# Editing a minibinder against a Rhodobacterales histidine phosphatase family protein

The binder covers a surface of short helical stretches and loops on a histidine phosphatase family protein from Rhodobacterales. Prolines, glycines, alanines and leucines make up much of this patch, alongside several charged side chains. The binder has 75 residues and approaches mainly through two helices.

Target sequence: MTKRLILMRHAESGWKGSEVDDHDRCLTQQGVSDAHAGGAWLAKKAHLPDVALVSTSRRTRETLTAAQENMPDCAVGFLPELYLGSPGRLLSVLQQRSENTVMMIAHNPGIAALAAGLLAGRFPHPQFRTYPSGAISVIDFDLTSWSDIQPASGLATDFVIPSEF

Starting binder: DEDDLEELRRLLLQLYKDFKEWYPEVRGKRKGDGSEPPEELLENSKRQLYDEFAAASGDPEEAEEFLREMNAYSQ

Computed backbone of the complex, before any changes:
Amino acid sequence: MTKRLILMRHAESGWKGSEVDDHDRCLTQQGVSDAHAGGAWLAKKAHLPDVALVSTSRRTRETLTAAQENMPDCAVGFLPELYLGSPGRLLSVLQQRSENTVMMIAHNPGIAALAAGLLAGRFPHPQFRTYPSGAISVIDFDLTSWSDIQPASGLATDFVIPSEF
Amino acid sequence: DEDDLEELRRLLLQLYKDFKEWYPEVRGKRKGDGSEPPEELLENSKRQLYDEFAAASGDPEEAEEFLREMNAYSQ
Repeated sequence: MTKRLILMRHAESGWKGSEVDDHDRCLTQQGVSDAHAGGAWLAKKAHLPDVALVSTSRRTRETLTAAQENMPDCAVGFLPELYLGSPGRLLSVLQQRSENTVMMIAHNPGIAALAAGLLAGRFPHPQFRTYPSGAISVIDFDLTSWSDIQPASGLATDFVIPSEF
Repeated sequence: DEDDLEELRRLLLQLYKDFKEWYPEVRGKRKGDGSEPPEELLENSKRQLYDEFAAASGDPEEAEEFLREMNAYSQ
């Protein structure tokens, strides 16, 4: 049985005026445009999540909002555990899910490390290691349950950065 | 706010420490062909954390000091 993980790093962000904390940093205008195009890319490729699990930060929420303008609605969870979460924390959240296709929108380096740790091989893309803002991985697993997921077991299906949308 | 920036610095440093510990452990459970060396992922992670802190700080001197702190943690 195939399960699919979609890992998206939030789009480009900056400061919202003076003196906002990190949790409240919002997307730049370019970041909004990139997230919008990223959602269109997901729809075009038929990489459509059953659920999106999203860090509570402003920039990850705005990434979801922009991407969803071009995607069918799905269930959404806003999880503080994903905010600047380690790859182990992101993995433990995934392991509790029952949906076949799960999207996570979170932060580096946790999201990049999780993507690398779950692959049986690697994406040949030169930017995979840096996992730039707005980048999306699609990884497939032969699993009955997310709780059975093993490191180095995922099939690298797609990796894309905003300039390639 | 200087207090908010210092809190961010601590959070990002802790994330770097957790990432170092997590990545070798995950890869040690199962080896696959073509696995990326941990050193390159660690350097990429430092660059990414540097960029996050630099964007928040807006001060290159503070960002470089943060990078030096991460480098000092390396073993």

Every structure and binding verdict here comes from computation, not experiment. Each variant is compared with the parent, the best design so far, and its edits carry forward only if it becomes the new parent.

## p.Gly28Arg and p.Lys29Ala

Problem: What follows from editing these neighbours in binder helix 1?

Solution: The variant ranks far higher and becomes the parent. Ala29 rests against target Pro151, as lysine did, while neither glycine nor arginine at 28 makes steady contact. Binder Arg30 gains packing on target Gly117. Both edits favor helix formation, which may help, but neither can be credited alone.

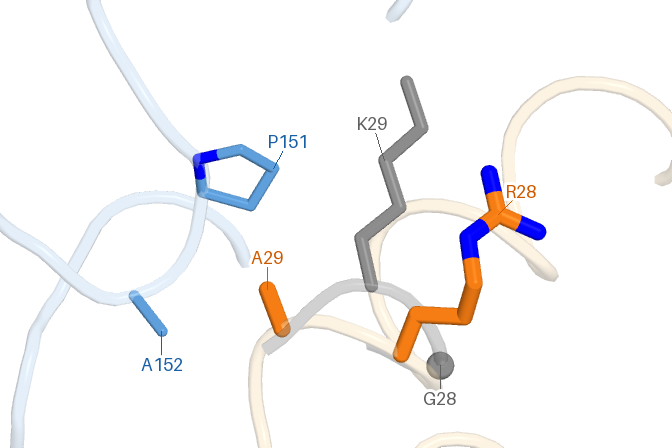
The p.Gly28Arg and p.Lys29Ala edits near target Pro151 and Ala152, with old side chains gray, new ones orange and target residues blue. These views use one predicted model apiece and draw its polar contacts as dashes; the text follows the consensus of the predictions, so the two can differ.

## p.Leu12Ile and p.Glu36Gln

Problem: How does the binder fare with isoleucine in helix 1 and glutamine in the connecting loop?

Solution: It ranks far worse, with no reliable bound arrangement. In the parent, Leu12 packs against target Leu84 and Glu36 forms a salt bridge with target Arg129. Altered branching or lost charge could be responsible.

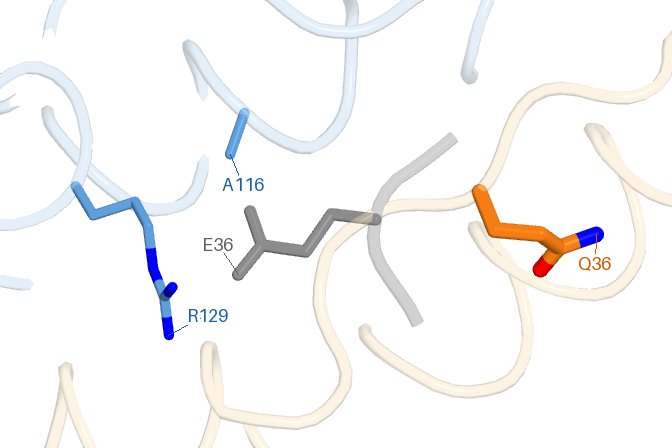
The p.Glu36Gln edit with target Ala116 and Arg129.

## p.Leu15Asn

Problem: What happens when this helix 1 leucine becomes polar?

Solution: The variant is predicted to bind better and is the new parent. Leu15 lay against target Ser86 and Pro109. Asn15 keeps the Ser86 contact and hydrogen-bonds to the backbone of target Leu84 and Gly85. An amide probably suits this loop because it satisfies backbone groups that leucine cannot.

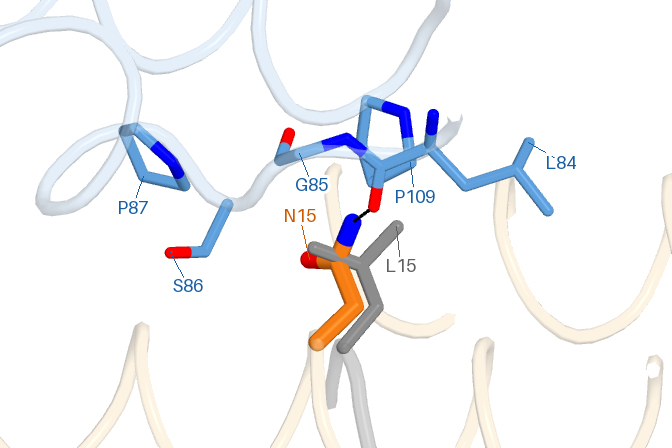
The p.Leu15Asn edit with target Leu84, Gly85, Ser86 and Pro109.

## p.Asp1Gly

Problem: Does removing the binder's first side chain matter?

Solution: The ranking is about the same, so the parent stays. Asp1 only grazes target Ser18, and glycine makes no lasting contact, suggesting there is little to lose here.

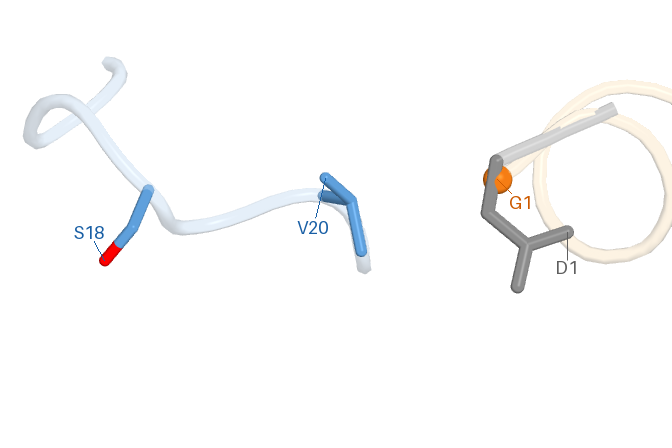
The p.Asp1Gly edit near target Ser18 and Val20.

## p.Trp22Phe and p.Leu41Thr

Problem: What is the effect of a smaller side chain in each binder helix?

Solution: The variant ranks far lower and cannot be placed confidently on the target. The parent's Trp22 spans target Pro87, Leu91, Leu114 and Gly117, while Leu41 covers target Ala113. Smaller residues may leave this nonpolar patch underfilled, though their separate effects are unknown.

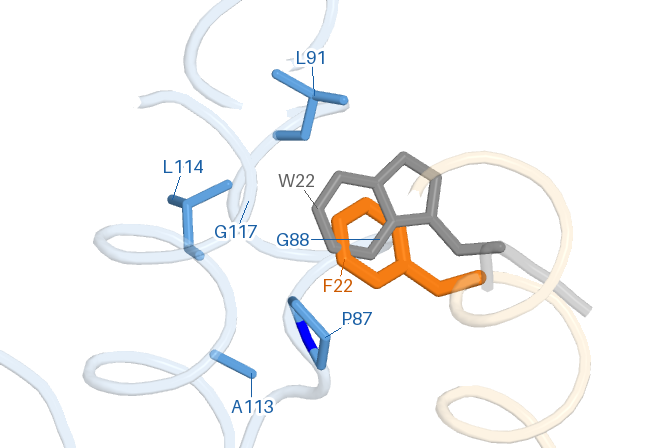
The p.Trp22Phe edit with target Pro87, Leu91, Leu114 and Gly117.

## p.Asp1Asn

Problem: What does a neutral amide do at the binder's N-terminus?

Solution: Predicted affinity is essentially unchanged, and the edit is not kept. A glancing contact with target Ser18 becomes a hydrogen bond between the two backbones. A bond at a potentially mobile chain end may be worth little.

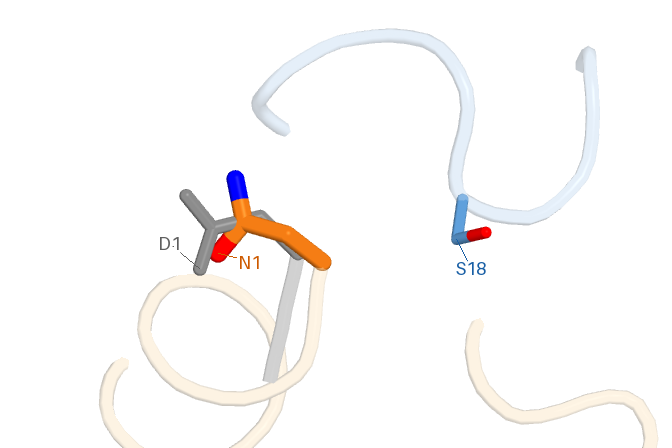
The p.Asp1Asn edit beside target Ser18.

## p.Asn15Gln and p.Glu52Phe

Problem: How does a longer amide in helix 1 combine with an aromatic ring in helix 2?

Solution: The pair ranks far worse and yields no dependable pose. In the parent, Asn15 bonds to the backbone of target Leu84 and Gly85, and Glu52 forms salt bridges with target Arg9 and Arg25. Phenylalanine cannot make those bridges, but this variant alone cannot separate the edits.

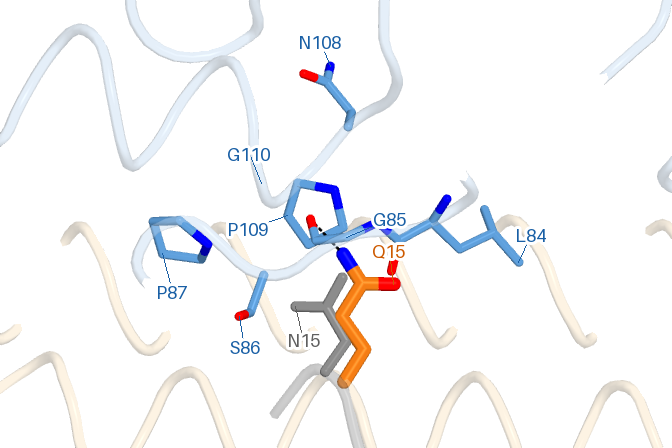
The p.Asn15Gln edit with target Leu84, Gly85, Ser86 and Gly110.

## p.Gln48Asn

Problem: What comes of shortening this helix 2 amide by one carbon?

Solution: The edit is predicted to weaken binding greatly. Gln48 packs against target Asn108 and Pro109 and bonds to the Thr130 backbone. Asn48 keeps Pro109 but loses Asn108 and bonds to the Arg129 backbone instead. Binder Glu52 also loses its bridge to target Arg25. Glutamine's reach seems to matter.

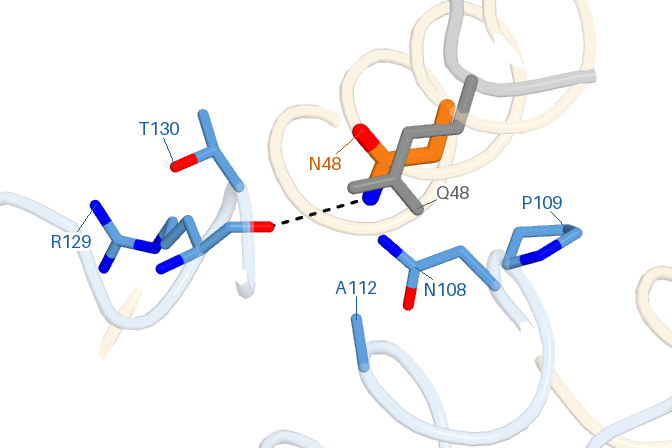
The p.Gln48Asn edit with target Asn108, Pro109, Arg129 and Thr130.

## p.Asn15Gln

Problem: How does the longer helix 1 amide perform alone?

Solution: It ranks level with the parent, which is retained. Gln15 still bonds to the backbone of target Leu84, exchanges the Gly85 bond for one to Gly110, and adds packing on Pro109. Either amide appears suitable, which implicates p.Glu52Phe, alone or in combination, in the earlier paired loss.

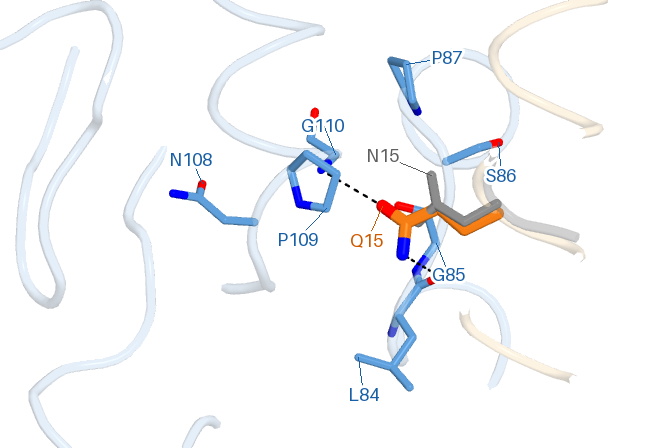
The p.Asn15Gln edit with target Leu84, Gly85, Pro109 and Gly110.

## p.Asp18Ser

Problem: What if serine replaces this helix 1 aspartate?

Solution: Predicted affinity is far lower. Asp18 sits against target Ser86 and forms a salt bridge with target Arg89. Serine merely brushes Ser86 and offers no charge, so the missing ion pair is a likely cause.

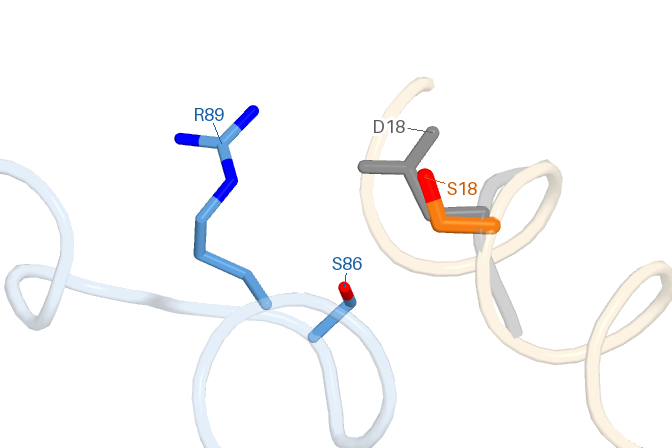
The p.Asp18Ser edit with target Ser86 and Arg89.

## p.Glu36Lys

Problem: How does reversing a charge in the binder's connecting loop turn out?

Solution: The variant ranks lower. In this parent, Glu36 only skims target Ala116, Gly121, Arg122 and Arg129. Lysine holds no steady contact, and binder Ser35 leaves target Gly121. The nearby arginines plausibly favor a negative charge even without a salt bridge.

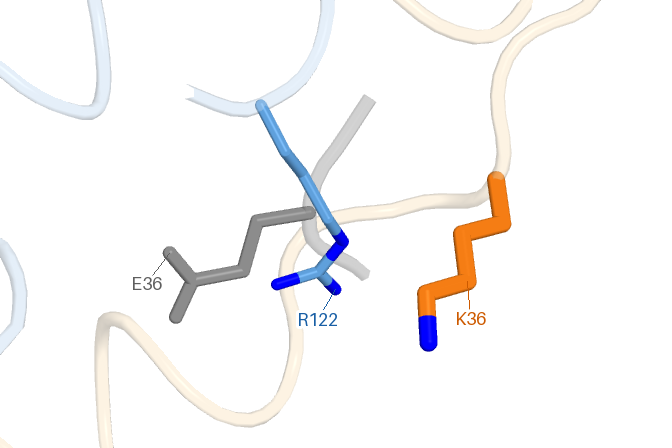
The p.Glu36Lys edit near target Arg122, with the old binder overlaid on the new pose.

## p.Arg30Tyr and p.Leu41Ala

Problem: What results from tyrosine in helix 1 together with alanine in helix 2?

Solution: The variant ranks far worse, and its placement is uncertain. The parent's Arg30 bonds to the backbone of target Ala116 and Leu119 and lies against Gly117; Leu41 covers target Ala113. Tyrosine lacks arginine's multiple hydrogen-bond donors and alanine lacks leucine's bulk, so either edit could contribute.

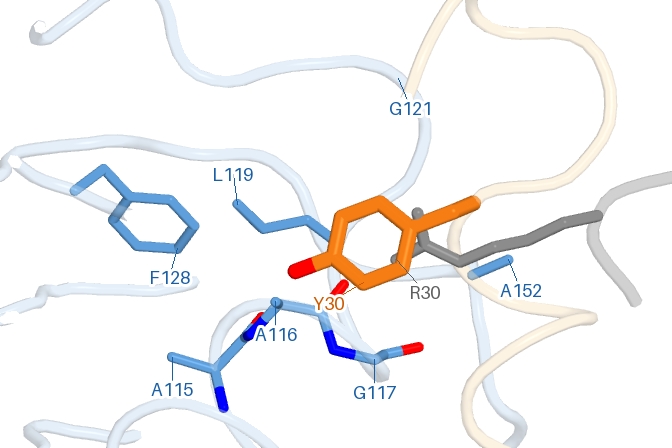
The p.Arg30Tyr edit with target Ala116, Gly117 and Leu119, overlaid on the earlier design's pose.

## p.Gly34Tyr

Problem: What does a large ring do at this glycine in the binder's loop?

Solution: The variant is predicted to bind much worse. Gly34 lightly touches target Arg122, whereas tyrosine finds no steady partner. Binder Ser35 shifts from target Gly121 to Arg122, and binder Leu41 loses target Ala113. Glycine may permit a loop shape that tyrosine disfavors.

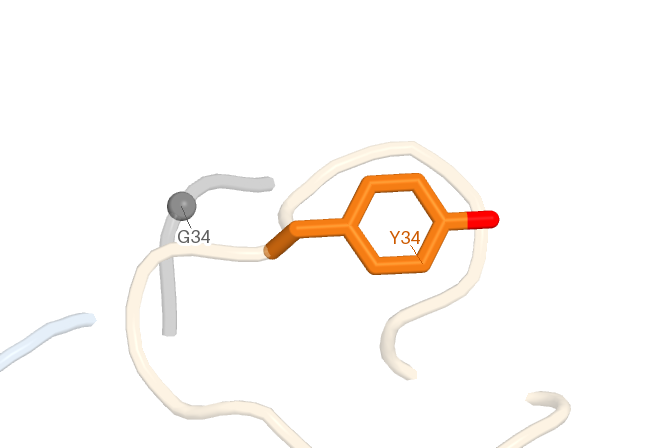
The p.Gly34Tyr edit, with the old binder overlaid on the new pose and no target residue close enough to draw.

## p.Leu49Met

Problem: How does methionine compare with leucine at this helix 2 position?

Solution: It ranks far lower. Both side chains pack against target Pro109, and binder Asp18 even gains a hydrogen bond to target Ser86. The contacts do not explain the loss.

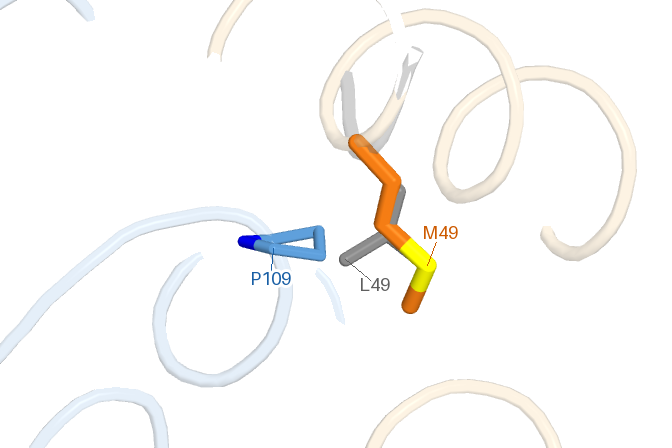
The p.Leu49Met edit beside target Pro109.

## p.Asn44Leu

Problem: What happens when this helix 2 amide becomes nonpolar?

Solution: The edit is predicted to weaken binding. Asn44 hydrogen-bonds to the backbone of target Arg129, whereas leucine can only rest against that residue. Added packing between binder Leu41 and target Ala116 apparently does not make up for the bond.

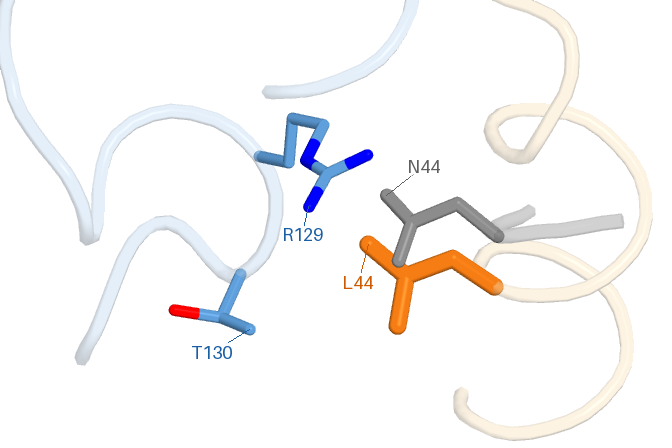
The p.Asn44Leu edit with target Arg129 and Thr130.

## p.Asn15Leu and p.Leu49Pro

Problem: What follows from restoring leucine in helix 1 while placing proline in helix 2?

Solution: The variant ranks far worse, without a credible docked structure. Leucine cannot reproduce Asn15's bonds to target Leu84 and Gly85, and proline replaces the leucine covering target Pro109. Earlier designs accommodate Leu15, so helix disruption by proline is the stronger suspect, though it is not tested alone.

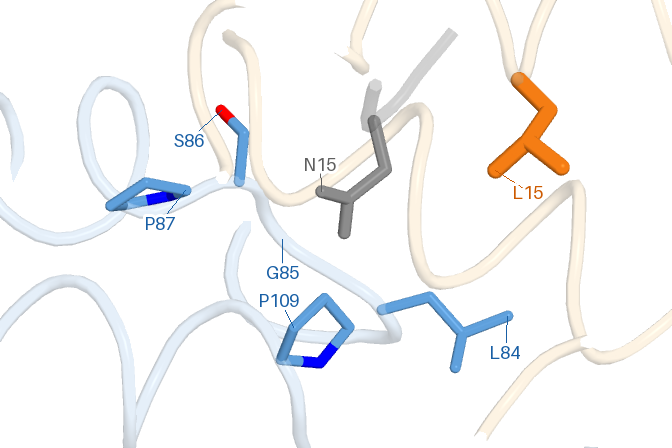
The p.Asn15Leu edit with target Leu84, Gly85 and Ser86, overlaid on the earlier design's pose.

## p.Ser45His

Problem: How does histidine fare in place of this helix 2 serine?

Solution: Predicted affinity is higher, and this variant becomes the parent. Ser45 touches target Pro109, while His45 reaches both Pro109 and Pro87. The larger side chain may fill this space better. That apparently outweighs losses elsewhere, including the salt bridge from binder Glu52 to target Arg25.

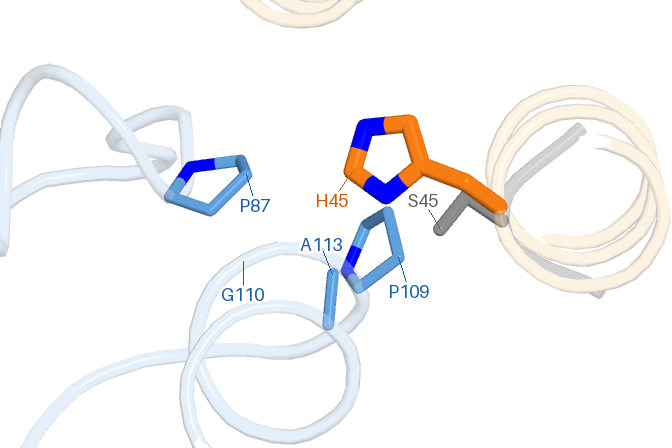
The p.Ser45His edit with target Pro87, Pro109, Gly110 and Ala113.

## p.Leu12Pro and p.Ala29Glu

Problem: What is the effect of introducing proline and glutamate into helix 1?

Solution: The variant ranks far lower, and no trustworthy pose emerges. The parent's Leu12 and Ala29 pack against target Leu84 and Pro151, respectively. Proline may distort the helix, and glutamate may suit its nonpolar neighbour poorly, but the effects cannot be separated.

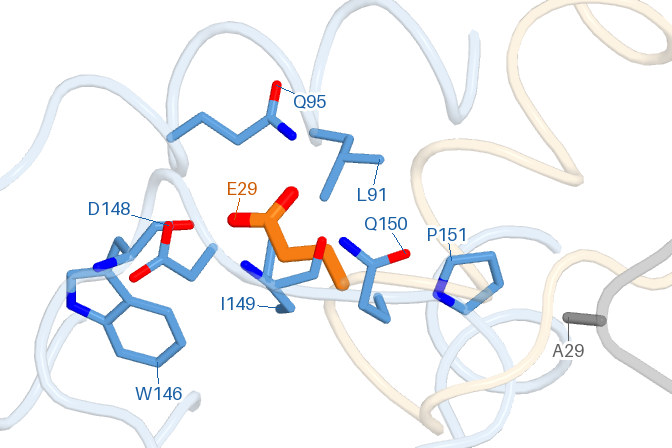
The p.Ala29Glu edit with target Asp148, Gln150 and Pro151, overlaid on the earlier design's pose.

## p.Glu25Ala and p.His45Asn

Problem: How do alanine in helix 1 and asparagine in helix 2 perform together?

Solution: They rank about the same as the parent and are not kept. Like glutamate, Ala25 scarcely contacts target Pro151. Asn45 retains target Pro109 but loses Pro87, while binder Phe19 gains target Ala113. A ring at 45 thus seems dispensable, at least in this pairing.

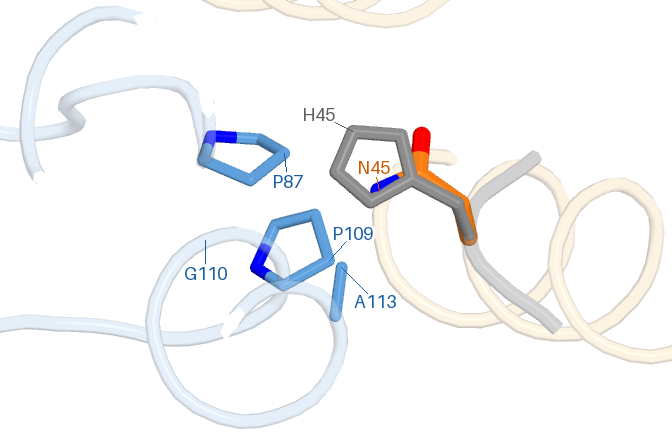
The p.His45Asn edit with target Pro87, Pro109 and Ala113.

## The best design

The best design carries p.Leu15Asn, p.Gly28Arg, p.Lys29Ala and p.Ser45His. It ranks far better than the start, and its interface is predicted with confidence.

Final binder: DEDDLEELRRLLLQNYKDFKEWYPEVRRARKGDGSEPPEELLENHKRQLYDEFAAASGDPEEAEEFLREMNAYSQ

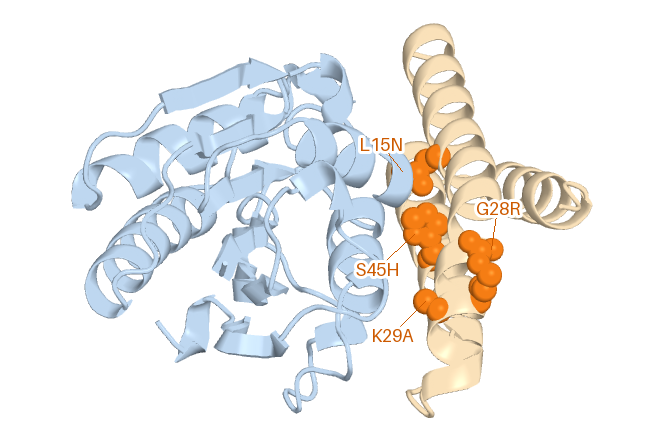
The final complex, with the target pale blue, the binder pale orange and side chains that differ from the start as orange spheres.

## What this target wants from a binder

The predictions favor nonpolar cover over the centre of the site. Binder Trp22 spans target Pro87, Gly88, Ala113, Leu114 and Gly117, with Phe19 and Leu41 alongside, and Leu11 and Leu12 meet target Leu84. Of these, positions 12, 22 and 41 are edited only in pairs, so their individual importance is uncertain. Around target Pro109, the favored binder residues are glutamine at 48, leucine at 49 and histidine at 45, where asparagine may also serve.

Exposed target backbone appears to want polar partners: asparagine or glutamine at binder position 15, asparagine at 44, and probably arginine at 30. Acidic residues suit the target's arginines, most clearly binder Asp18 opposite Arg89, while binder Glu40 pairs with Arg129. Glu52 may matter too, although its salt bridges are absent from the final model. Arg28 and Ala29 are favored as a pair, and position 1 is tolerant.

The predictions argue against shortening Gln48, replacing Asp18 with serine, adding bulk at Gly34, putting positive charge at 36 and, less directly, placing proline within either helix. Even methionine for Leu49 is disfavored, so similar chemistry does not guarantee a similar predicted affinity.